# A nanobody against a Myroides DKNYY family protein

The surface this nanobody covers is assembled from distant parts of its target's sequence: the N-terminal strand, a nearby loop rich in charged residues, parts of two later strands and the C-terminal tail. The target is a DKNYY family protein from Myroides, possibly just one domain of it.

Target sequence: MIIDINQHKISIGSKYDIYVDREKKYFGDQKIFRLFAEIHLSSEETKQQVFMVKKKFFFIYPTYVLTDARGREAKLEMKSYWKTHYQCTYNQKVYDIYPHRGRKCSVFENGKQVAWWDKASVSWFNGDNYQITANDDADQQFLIACCLAYDNYTYKSQDKGLFNYDIGNLIFQNRSFDKTWTPKQSI

Starting nanobody: QVQLQESGGGLVQPGGSLRLSCSASGSISGFFYLGWYRQALGKQRELVANIRNSGRTVYIDSVKGRFTISRDNAKNMVYLQMNSLKPEDTAVYFCNASSLSQREPGRFEAYWGQGTQVTVSS

Computed backbone of the complex, before any changes:
């Protein structure tokens, strides 16, 4: 499946229009507070919140907490100083996120690739856009929330310049991008 | 490169039916998406129906139960059967074919037809 996340920046924060296989399925609202930021991901059909993404600043480095509609929490953690590996445990599954050159990321569920995403690869939308390519049986709500957390994690932490990001990715890549991987489809 | 050509548009009364056809100049079996979009006067182009290479279909709510998308890979044709037409279905209808790029993962290569006018007049 293909998930398109279209970000529209507003006076304070952002709004998101989110499409799954070209159908608008979700929307997001970002709110920025003095000590934290929140993104509320909601279903277009039900208008109910399906995830909240919250940035907390009480650790040595920022931690993003993803909370689903049932109150289950997942923490997006940076596993390497060079920003070459992120990890999140959710719903008894371990998700590994490996950044690649050009703002691409591969996503693994229990060691098996389930998705990848890219920024600025889509010409159909105004503003910033992410496209997630994922297996049809992948958890789409979690992948969206995780991508939104990752974008806020890396974008905010990398405003100091290109050197820290690109040098880390050039020298200390944890996993290479698999050009041959294609999404599993369901009948 | 694939060329797409729509046909079957026209003028129809409310409650009537039309079948749109999209002829491709090459194989359509490799496209991840085949779909129909429409653009009403003064509005943005919107999805109407989409069919994946797996056969999974998506429709916008306003056409569910009235419109049916189908494909014929042997004939390189995409169809949109439009039943119970309403004045609000009046638009230019576009055929679209999209594939995942093998050179640039995550990028789509998209092809569009020229469009066919559908007019539903009371």
């Amino acid at each position: 499946m293909i998930i398109d996340i279209n970000q529209h920046k507003i006076s304070i924060g952002s709004k998101y229009d989110i499409y799954v296989d070209r159908e608008k399925k979700y929307f997001g609202d970002q709110k920025i507070f003095r000590l934290f930021a929140e993104i509320h991901l909601s279903s277009e059909e039900t208008k109910q919140q399906v995830f909240m993404v919250k940035k907390k600043f009480f650790f040595i480095y920022p931690t993003y907490v993803l909370t689903d509609a049932r109150g289950r929490e997942a923490k997006l953690e940076m596993k390497s100083y060079w920003k070459t590996h992120y990890q999140c445990t959710y719903n008894q599954k371990v998700y590994d996120i490996y950044p690649h050159r050009g703002r691409k990321c591969s996503v693994f569920e229990n060691g098996k690739q389930v998705a990848w995403w890219d920024k600025a690869s889509v010409s159909w939308f105004n503003g910033d856009n992410y496209q997630i390519t994922a297996n049809d049986d992948a958890d789409q709500q979690f992948l969206i929330a995780c991508c939104l957390a990752y974008d806020n994690y890396t974008y905010k932490s990398q405003d100091k310049g290109l050197f820290n990001y690109d040098i880390g990715n050039l020298i200390f890549q944890n996993r290479s991008f698999d050009k041959t991987w294609t999404p599993k489809q369901s009948i | 490169q694939v060329q797409l050509q729509e046909s079957g548009g026209g003028l129809v009364q409310p409650g009537g039916s039309l079948r749109l056809s999209c002829s491709a100049s090459g194989s359509i079996s490799g496209f991840f998406y085949l779909g129909w979009y429409r653009q009403a006067l003064g509005k943005q182009r919107e999805l109407v129906a989409n069919i994946r290479n797996s056969g999974r279909t998506v429709y916008i709510d306003s056409v569910k139960g009235r419109f049916t998308i189908s494909r014929d890979n042997a004939k390189n044709m995409v169809y949109l059967q439009m039943n119970s037409l309403k004045p609000e279905d009046t638009a230019v209808y576009f055929c679209n074919a999209s594939s995942l790029s093998q050179r640039e993962p995550g990028r789509f290569e998209a092809y569009w037809g020229q469009g066919t006018q559908v007019t539903v007049s009371s």

All structures and binding outcomes here come from computation, not measurement. Residues are numbered sequentially along each chain, without an antibody numbering scheme. Each step makes two mutations in the parent, the best design so far, and is compared with it.

1. Mutating tyrosine 33 to valine in CDR1 and arginine 56 to lysine in CDR2 is predicted to diminish binding sharply. In the parent, Tyr33 lies against the target's Ile2, Asp21 and Arg22 and hydrogen-bonds to Asp21, while Arg56 only grazes Asp136 and Ser186. Valine has neither the ring's reach nor its hydroxyl, making it the likelier culprit. The variant cannot be placed reliably on the target, so its own contacts are unknown.

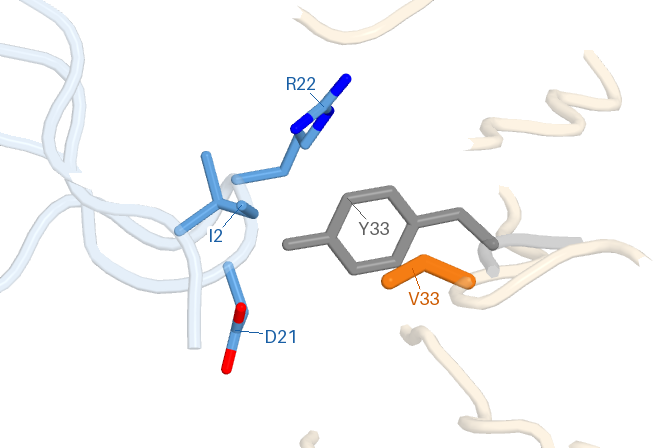
Tyrosine 33 to valine beside the target's Ile2, Asp21 and Arg22, with the old side chain gray, the new one orange and target residues blue. Here and below, any dashes link polar atoms that lie close in one sampled model; only those that persist from model to model count as bonds in the text.

2. With phenylalanine 32 to histidine in CDR1 and serine 54 to tyrosine in CDR2, the nanobody is predicted to bind far more weakly. Phe32 rests on the target's Ile2 and Gln185, and Ser54 brushes Gln185 and Ser186. No dependable pose emerges, but histidine may be too polar a partner for isoleucine, and tyrosine may crowd the target's tail.

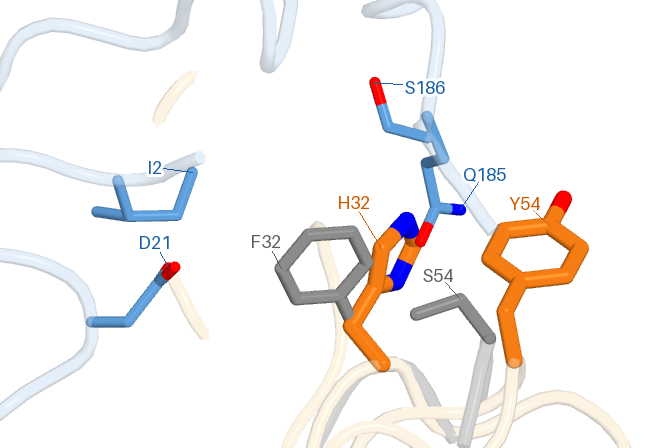
Serine 54 to tyrosine and phenylalanine 32 to histidine, overlaid on the parent's pose near the target's Ile2, Asp21, Gln185 and Ser186.

3. Asparagine 53 to tyrosine in CDR2, paired with arginine 107 to histidine in CDR3, is much inferior by the score. Asn53 hydrogen-bonds to the target's Gln185, whereas Arg107 hardly meets Gln131. Swapping a compact amide for a large ring could break that bond, though the variant's placement is too uncertain to tell.

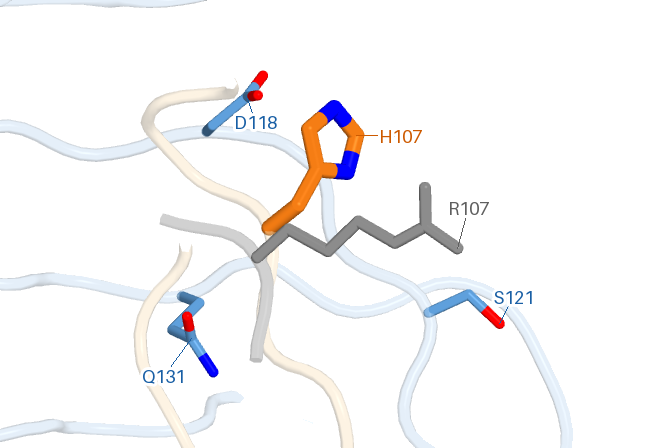
Arginine 107 to histidine, with the target's Asp118, Ser121 and Gln131.

4. Changing serine 54 to tryptophan and, in CDR3, serine 98 to glutamate is predicted to be strongly deleterious. The parent's Ser54 sits at the edge of the target's tail, and its Ser98 hydrogen-bonds to Arg22. Glutamate could in principle pair with that arginine, while tryptophan adds considerable bulk beside the tail. Without a credible pose, neither effect can be checked.

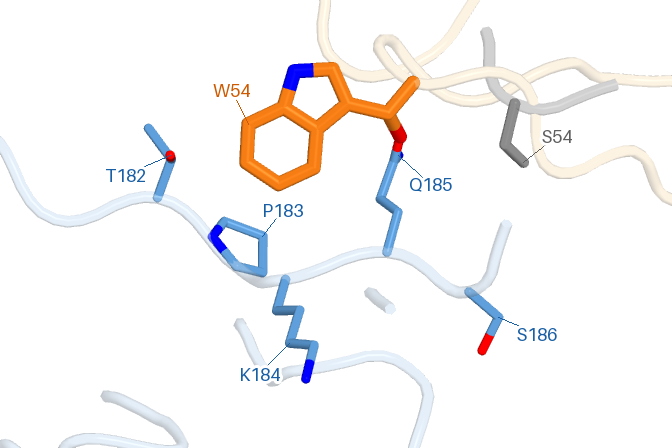
Serine 54 to tryptophan alongside the target's tail, from Thr182 to Ser186.

5. Serine 54 to aspartate with serine 98 to isoleucine gives a design predicted to bind much more weakly. Isoleucine cannot reproduce the hydrogen bond from Ser98 to the target's Arg22, and aspartate brings a negative charge to a position that only skims the neutral Gln185 and Ser186. Either might contribute, and the new contacts are unresolved.

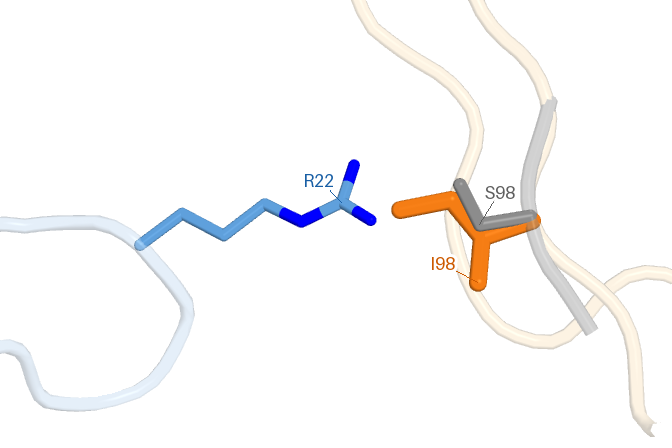
Serine 98 to isoleucine, overlaid on the parent's pose next to the target's Arg22.

6. The combination of tyrosine 33 to lysine and asparagine 96 to tryptophan, in CDR3, is predicted to diminish binding greatly. Both original residues engage the same target loop, Tyr33 bonding to Asp21 and Asn96 to Arg22. Lysine might suit Asp21, but it lacks a flat ring and puts positive charge near Arg22, and tryptophan offers no oxygen to accept a bond from the arginine. The model finds no convincing arrangement.

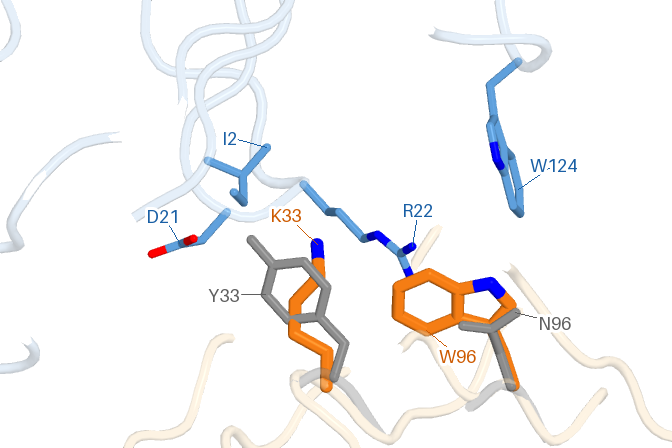
Tyrosine 33 to lysine and asparagine 96 to tryptophan, overlaid on the parent's pose with the target's Ile2, Asp21, Arg22 and Trp124.

7. Next come tyrosine 33 to glutamate and glycine 106 to isoleucine in CDR3, a pair far inferior to the parent by the score. Glutamate gives up the ring packing of Tyr33 and would face the like-charged Asp21 on the target. Gly106 lightly contacts Trp116, Gln131 and Thr133, where a branched side chain may not fit. With the pose unsettled, both explanations are inferences.

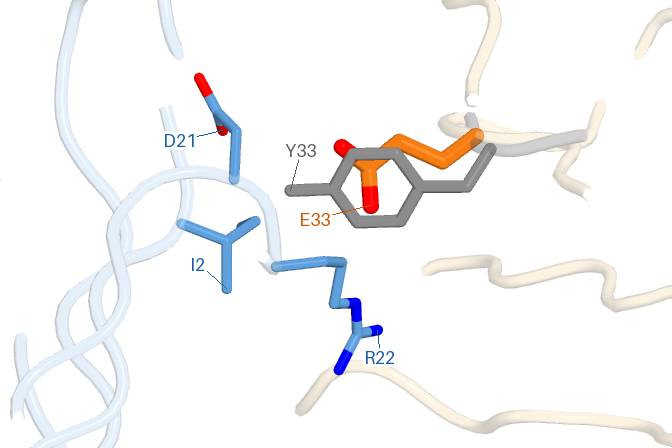
Tyrosine 33 to glutamate among the target's Ile2, Asp21 and Arg22.

8. Replacing valine 58 with tyrosine in CDR2 and glycine 106 with phenylalanine is predicted to be deleterious. Val58 normally leans on the target's Glu23, and Gly106 passes close to the strands carrying Trp116 and Gln131. Both positions receive a large ring, so crowding is plausible, although there is no trustworthy complex in which to see it.

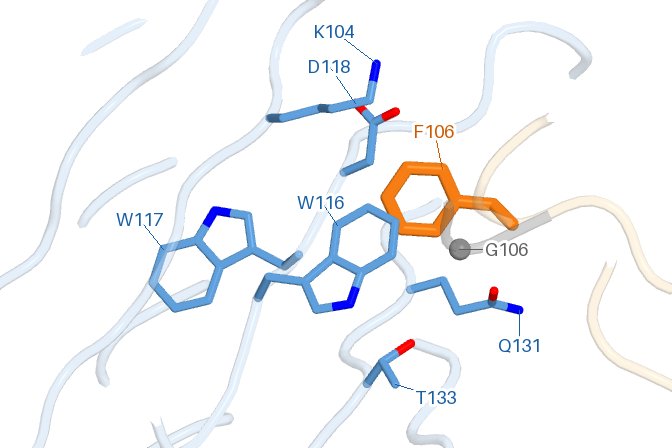
Glycine 106 to phenylalanine near the target's Lys104, Trp116, Gln131 and Thr133.

9. When tyrosine 33 to glutamate is joined by serine 54 to histidine, the design is predicted to bind far more weakly. Its position on the target is again unclear. Glu33 has now done badly with two different partners, which suggests that losing the tyrosine's contacts with Ile2, Asp21 and Arg22 is costly. His54, beside the target's tail, cannot be judged separately.

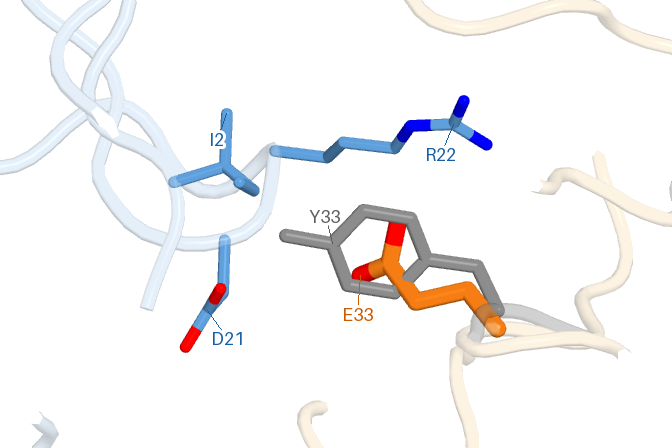
Tyrosine 33 to glutamate, overlaid on the parent's pose by the target's Ile2, Asp21 and Arg22.

10. Two CDR3 mutations, asparagine 96 to glycine and arginine 107 to valine, are predicted to diminish binding severely. Glycine removes the side chain at a position that hydrogen-bonds to the target's Arg22, and it may loosen the base of the loop. Arg107 has only a marginal contact with Gln131 to lose, so position 96 is the more natural suspect, but no firm pose supports that reading.

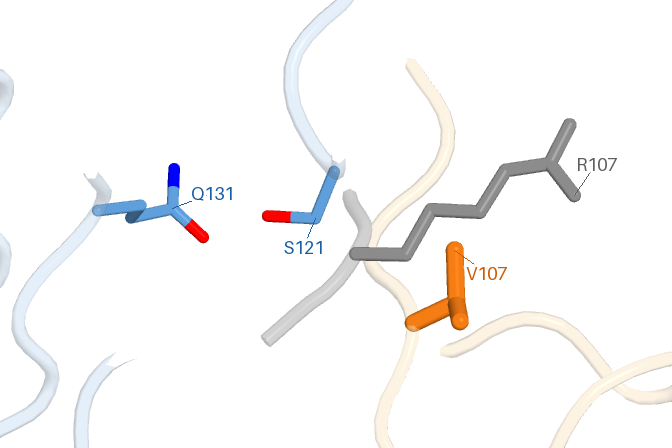
Arginine 107 to valine, overlaid on the parent's pose near the target's Ser121 and Gln131.

11. Arginine 52 to leucine in CDR2, together with proline 105 to phenylalanine in CDR3, is inferior by the score. Arg52 forms salt bridges with the target's Asp21 and Asp136 and a hydrogen bond with Gln185, none of which leucine can make. Pro105 nestles against Trp116 and Phe177. Phenylalanine could suit those aromatic neighbors, but it lacks proline's backbone rigidity, and where it ends up is uncertain.

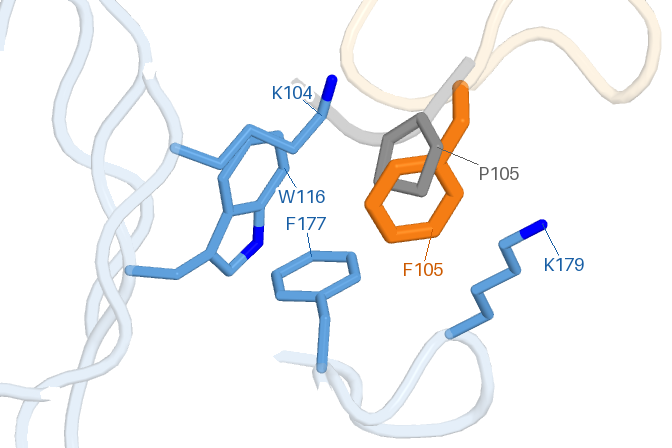
Proline 105 to phenylalanine, with the target's Lys104, Trp116, Phe177 and Lys179.

12. A variant carrying phenylalanine 32 to arginine and asparagine 96 to leucine is predicted to bind much more weakly. The first mutation puts a charge where a ring covered the target's Ile2, and the second puts a hydrocarbon where an amide bonded to Arg22. Each looks chemically mismatched, though the model cannot place the variant with any assurance.

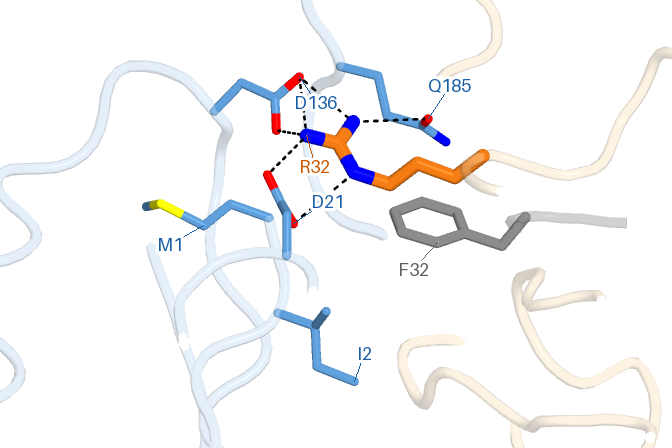
Phenylalanine 32 to arginine near the target's Met1, Ile2, Asp21, Asp136 and Gln185.

13. Introducing arginine 52 to valine and serine 98 to valine is predicted to be highly deleterious. Valine can replace neither the salt bridges from Arg52 to the target's Asp21 and Asp136 nor the hydrogen bond from Ser98 to Arg22. The pose is ill-defined, perhaps because these charged target residues lose their partners together.

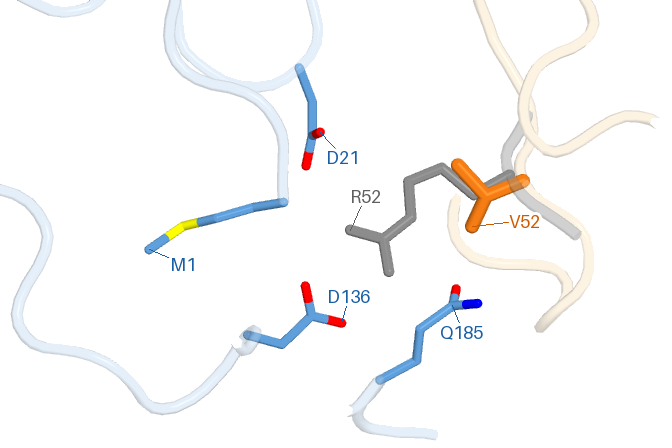
Arginine 52 to valine, overlaid on the parent's pose with the target's Met1, Asp21, Asp136 and Gln185.

14. Mutating phenylalanine 32 to tyrosine and arginine 107 to lysine is predicted to boost binding, and this design becomes the parent. Tyr32 still sits on the target's Ile2 but no longer packs against Gln185, and Lys107 makes no persistent target contact. Keeping a six-membered ring over Ile2 may be why this pair is tolerated where those with histidine or arginine at position 32 are not. The contacts do not explain the gain itself, and neither mutation can be credited alone.

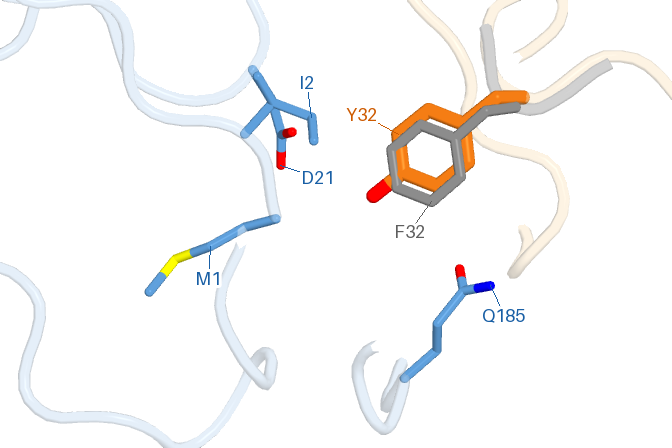
Phenylalanine 32 to tyrosine beside the target's Met1, Ile2, Asp21 and Gln185.

15. On this parent, tyrosine 33 to aspartate plus tyrosine 59 to valine in CDR2 is far inferior by the score. Tyr33 still bonds to the target's Asp21 and lies against Asp21 and Arg22, whereas Tyr59 has no lasting contact with the target. A short acid probably cannot fill the ring's space and may repel Asp21. Val59 could also disturb the nanobody's own fold, and no reliable pose separates these possibilities.

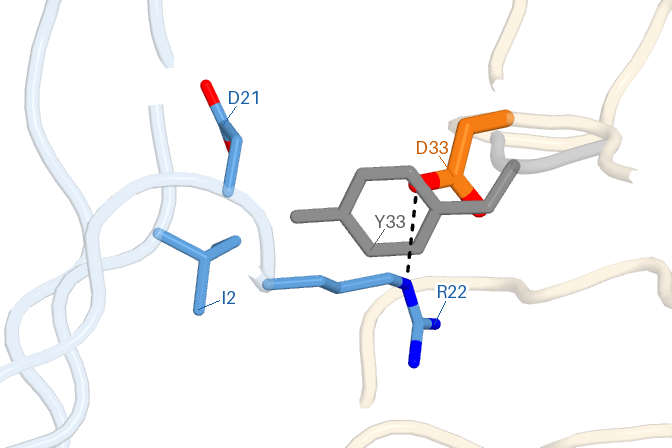
Tyrosine 33 to aspartate, with the target's Ile2, Asp21 and Arg22.

16. With tyrosine 33 to lysine and arginine 52 to tyrosine, the design is predicted to bind far more weakly. Both original residues grip the target's Asp21, and Arg52 also reaches Asp136 and Gln185. The variant still offers a ring and a positive charge, but in exchanged positions, and it has no well-defined pose. The site seems to need each in its original place.

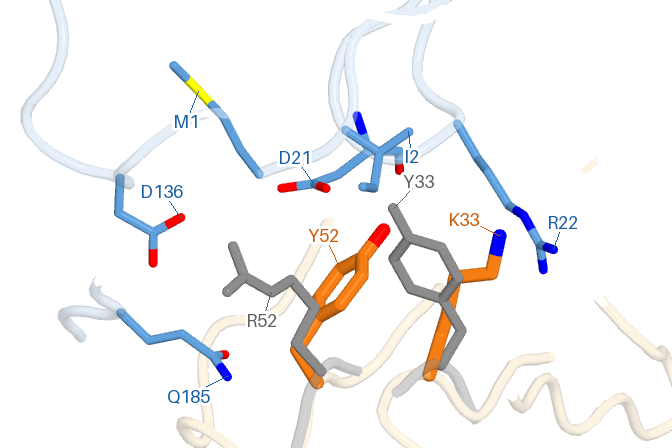
Arginine 52 to tyrosine and tyrosine 33 to lysine, overlaid on the parent's pose near the target's Asp21, Arg22, Asp136 and Gln185.

17. Changing glycine 30 to serine in CDR1 and serine 98 to glutamate is predicted to boost binding greatly, and both mutations are kept. Position 30 makes no sustained target contact before or after, while Glu98 turns a hydrogen bond with the target's Arg22 into a salt bridge. Elsewhere, the binder's Leu47 gains packing on Glu23, Asn50 bonds to the backbone of Asp21, and Ser54 settles against Gln185. Tyr37 loses its bond to Arg22, and Arg52 its packing on Asp21. The new salt bridge is an appealing explanation, but Ser30 may also help by shaping CDR1. Glu98 appeared in step 4 too, so that loss may reflect Trp54 or the different parent.

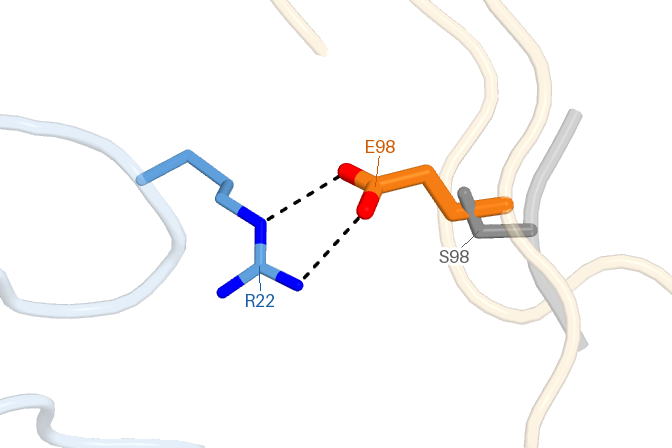
Serine 98 to glutamate next to the target's Arg22.

The design from step 17 is the best overall, differing from the start by Ser30, Tyr32, Glu98 and Lys107. It is predicted to bind far more tightly than the starting nanobody, although confidence in its modelled interface is only moderate.

Final nanobody: QVQLQESGGGLVQPGGSLRLSCSASGSISSFYYLGWYRQALGKQRELVANIRNSGRTVYIDSVKGRFTISRDNAKNMVYLQMNSLKPEDTAVYFCNAESLSQREPGKFEAYWGQGTQVTVSS

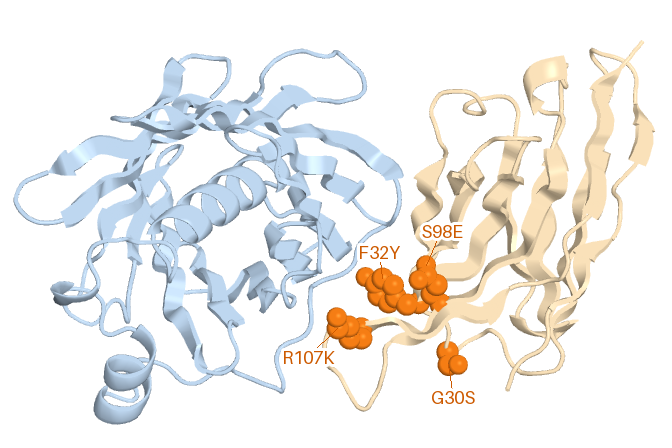
The whole final complex, with the target pale blue, the binder pale orange and the side chains that differ from the start as orange spheres.

What the predictions favor is a binder that complements the target's adjacent charges, Asp21 and Arg22. Binder Tyr33 lies against both and bonds to Asp21, Arg52 bridges Asp21 and Asp136, and an acid at position 98 pairs with Arg22. Around this center, aromatic rings at binder positions 32 and 108 cover the target's Ile2, and Leu47 and Val58 meet Glu23. Arg56 adds a salt bridge to Asp136, Pro105 rests on Trp116, and the backbone of Gly106 bonds to Gln131.

The predictions argue against replacing the binder's Tyr33, Arg52 or Asn96, against hydrophobic side chains at 98, and against larger ones at 54 or 106. Since every mutation came with a partner, these cautions rest on recurring patterns and not on isolated tests. One possible liability remains untested: the framework's Asp61 sits near the target's like-charged Glu23 and Glu45.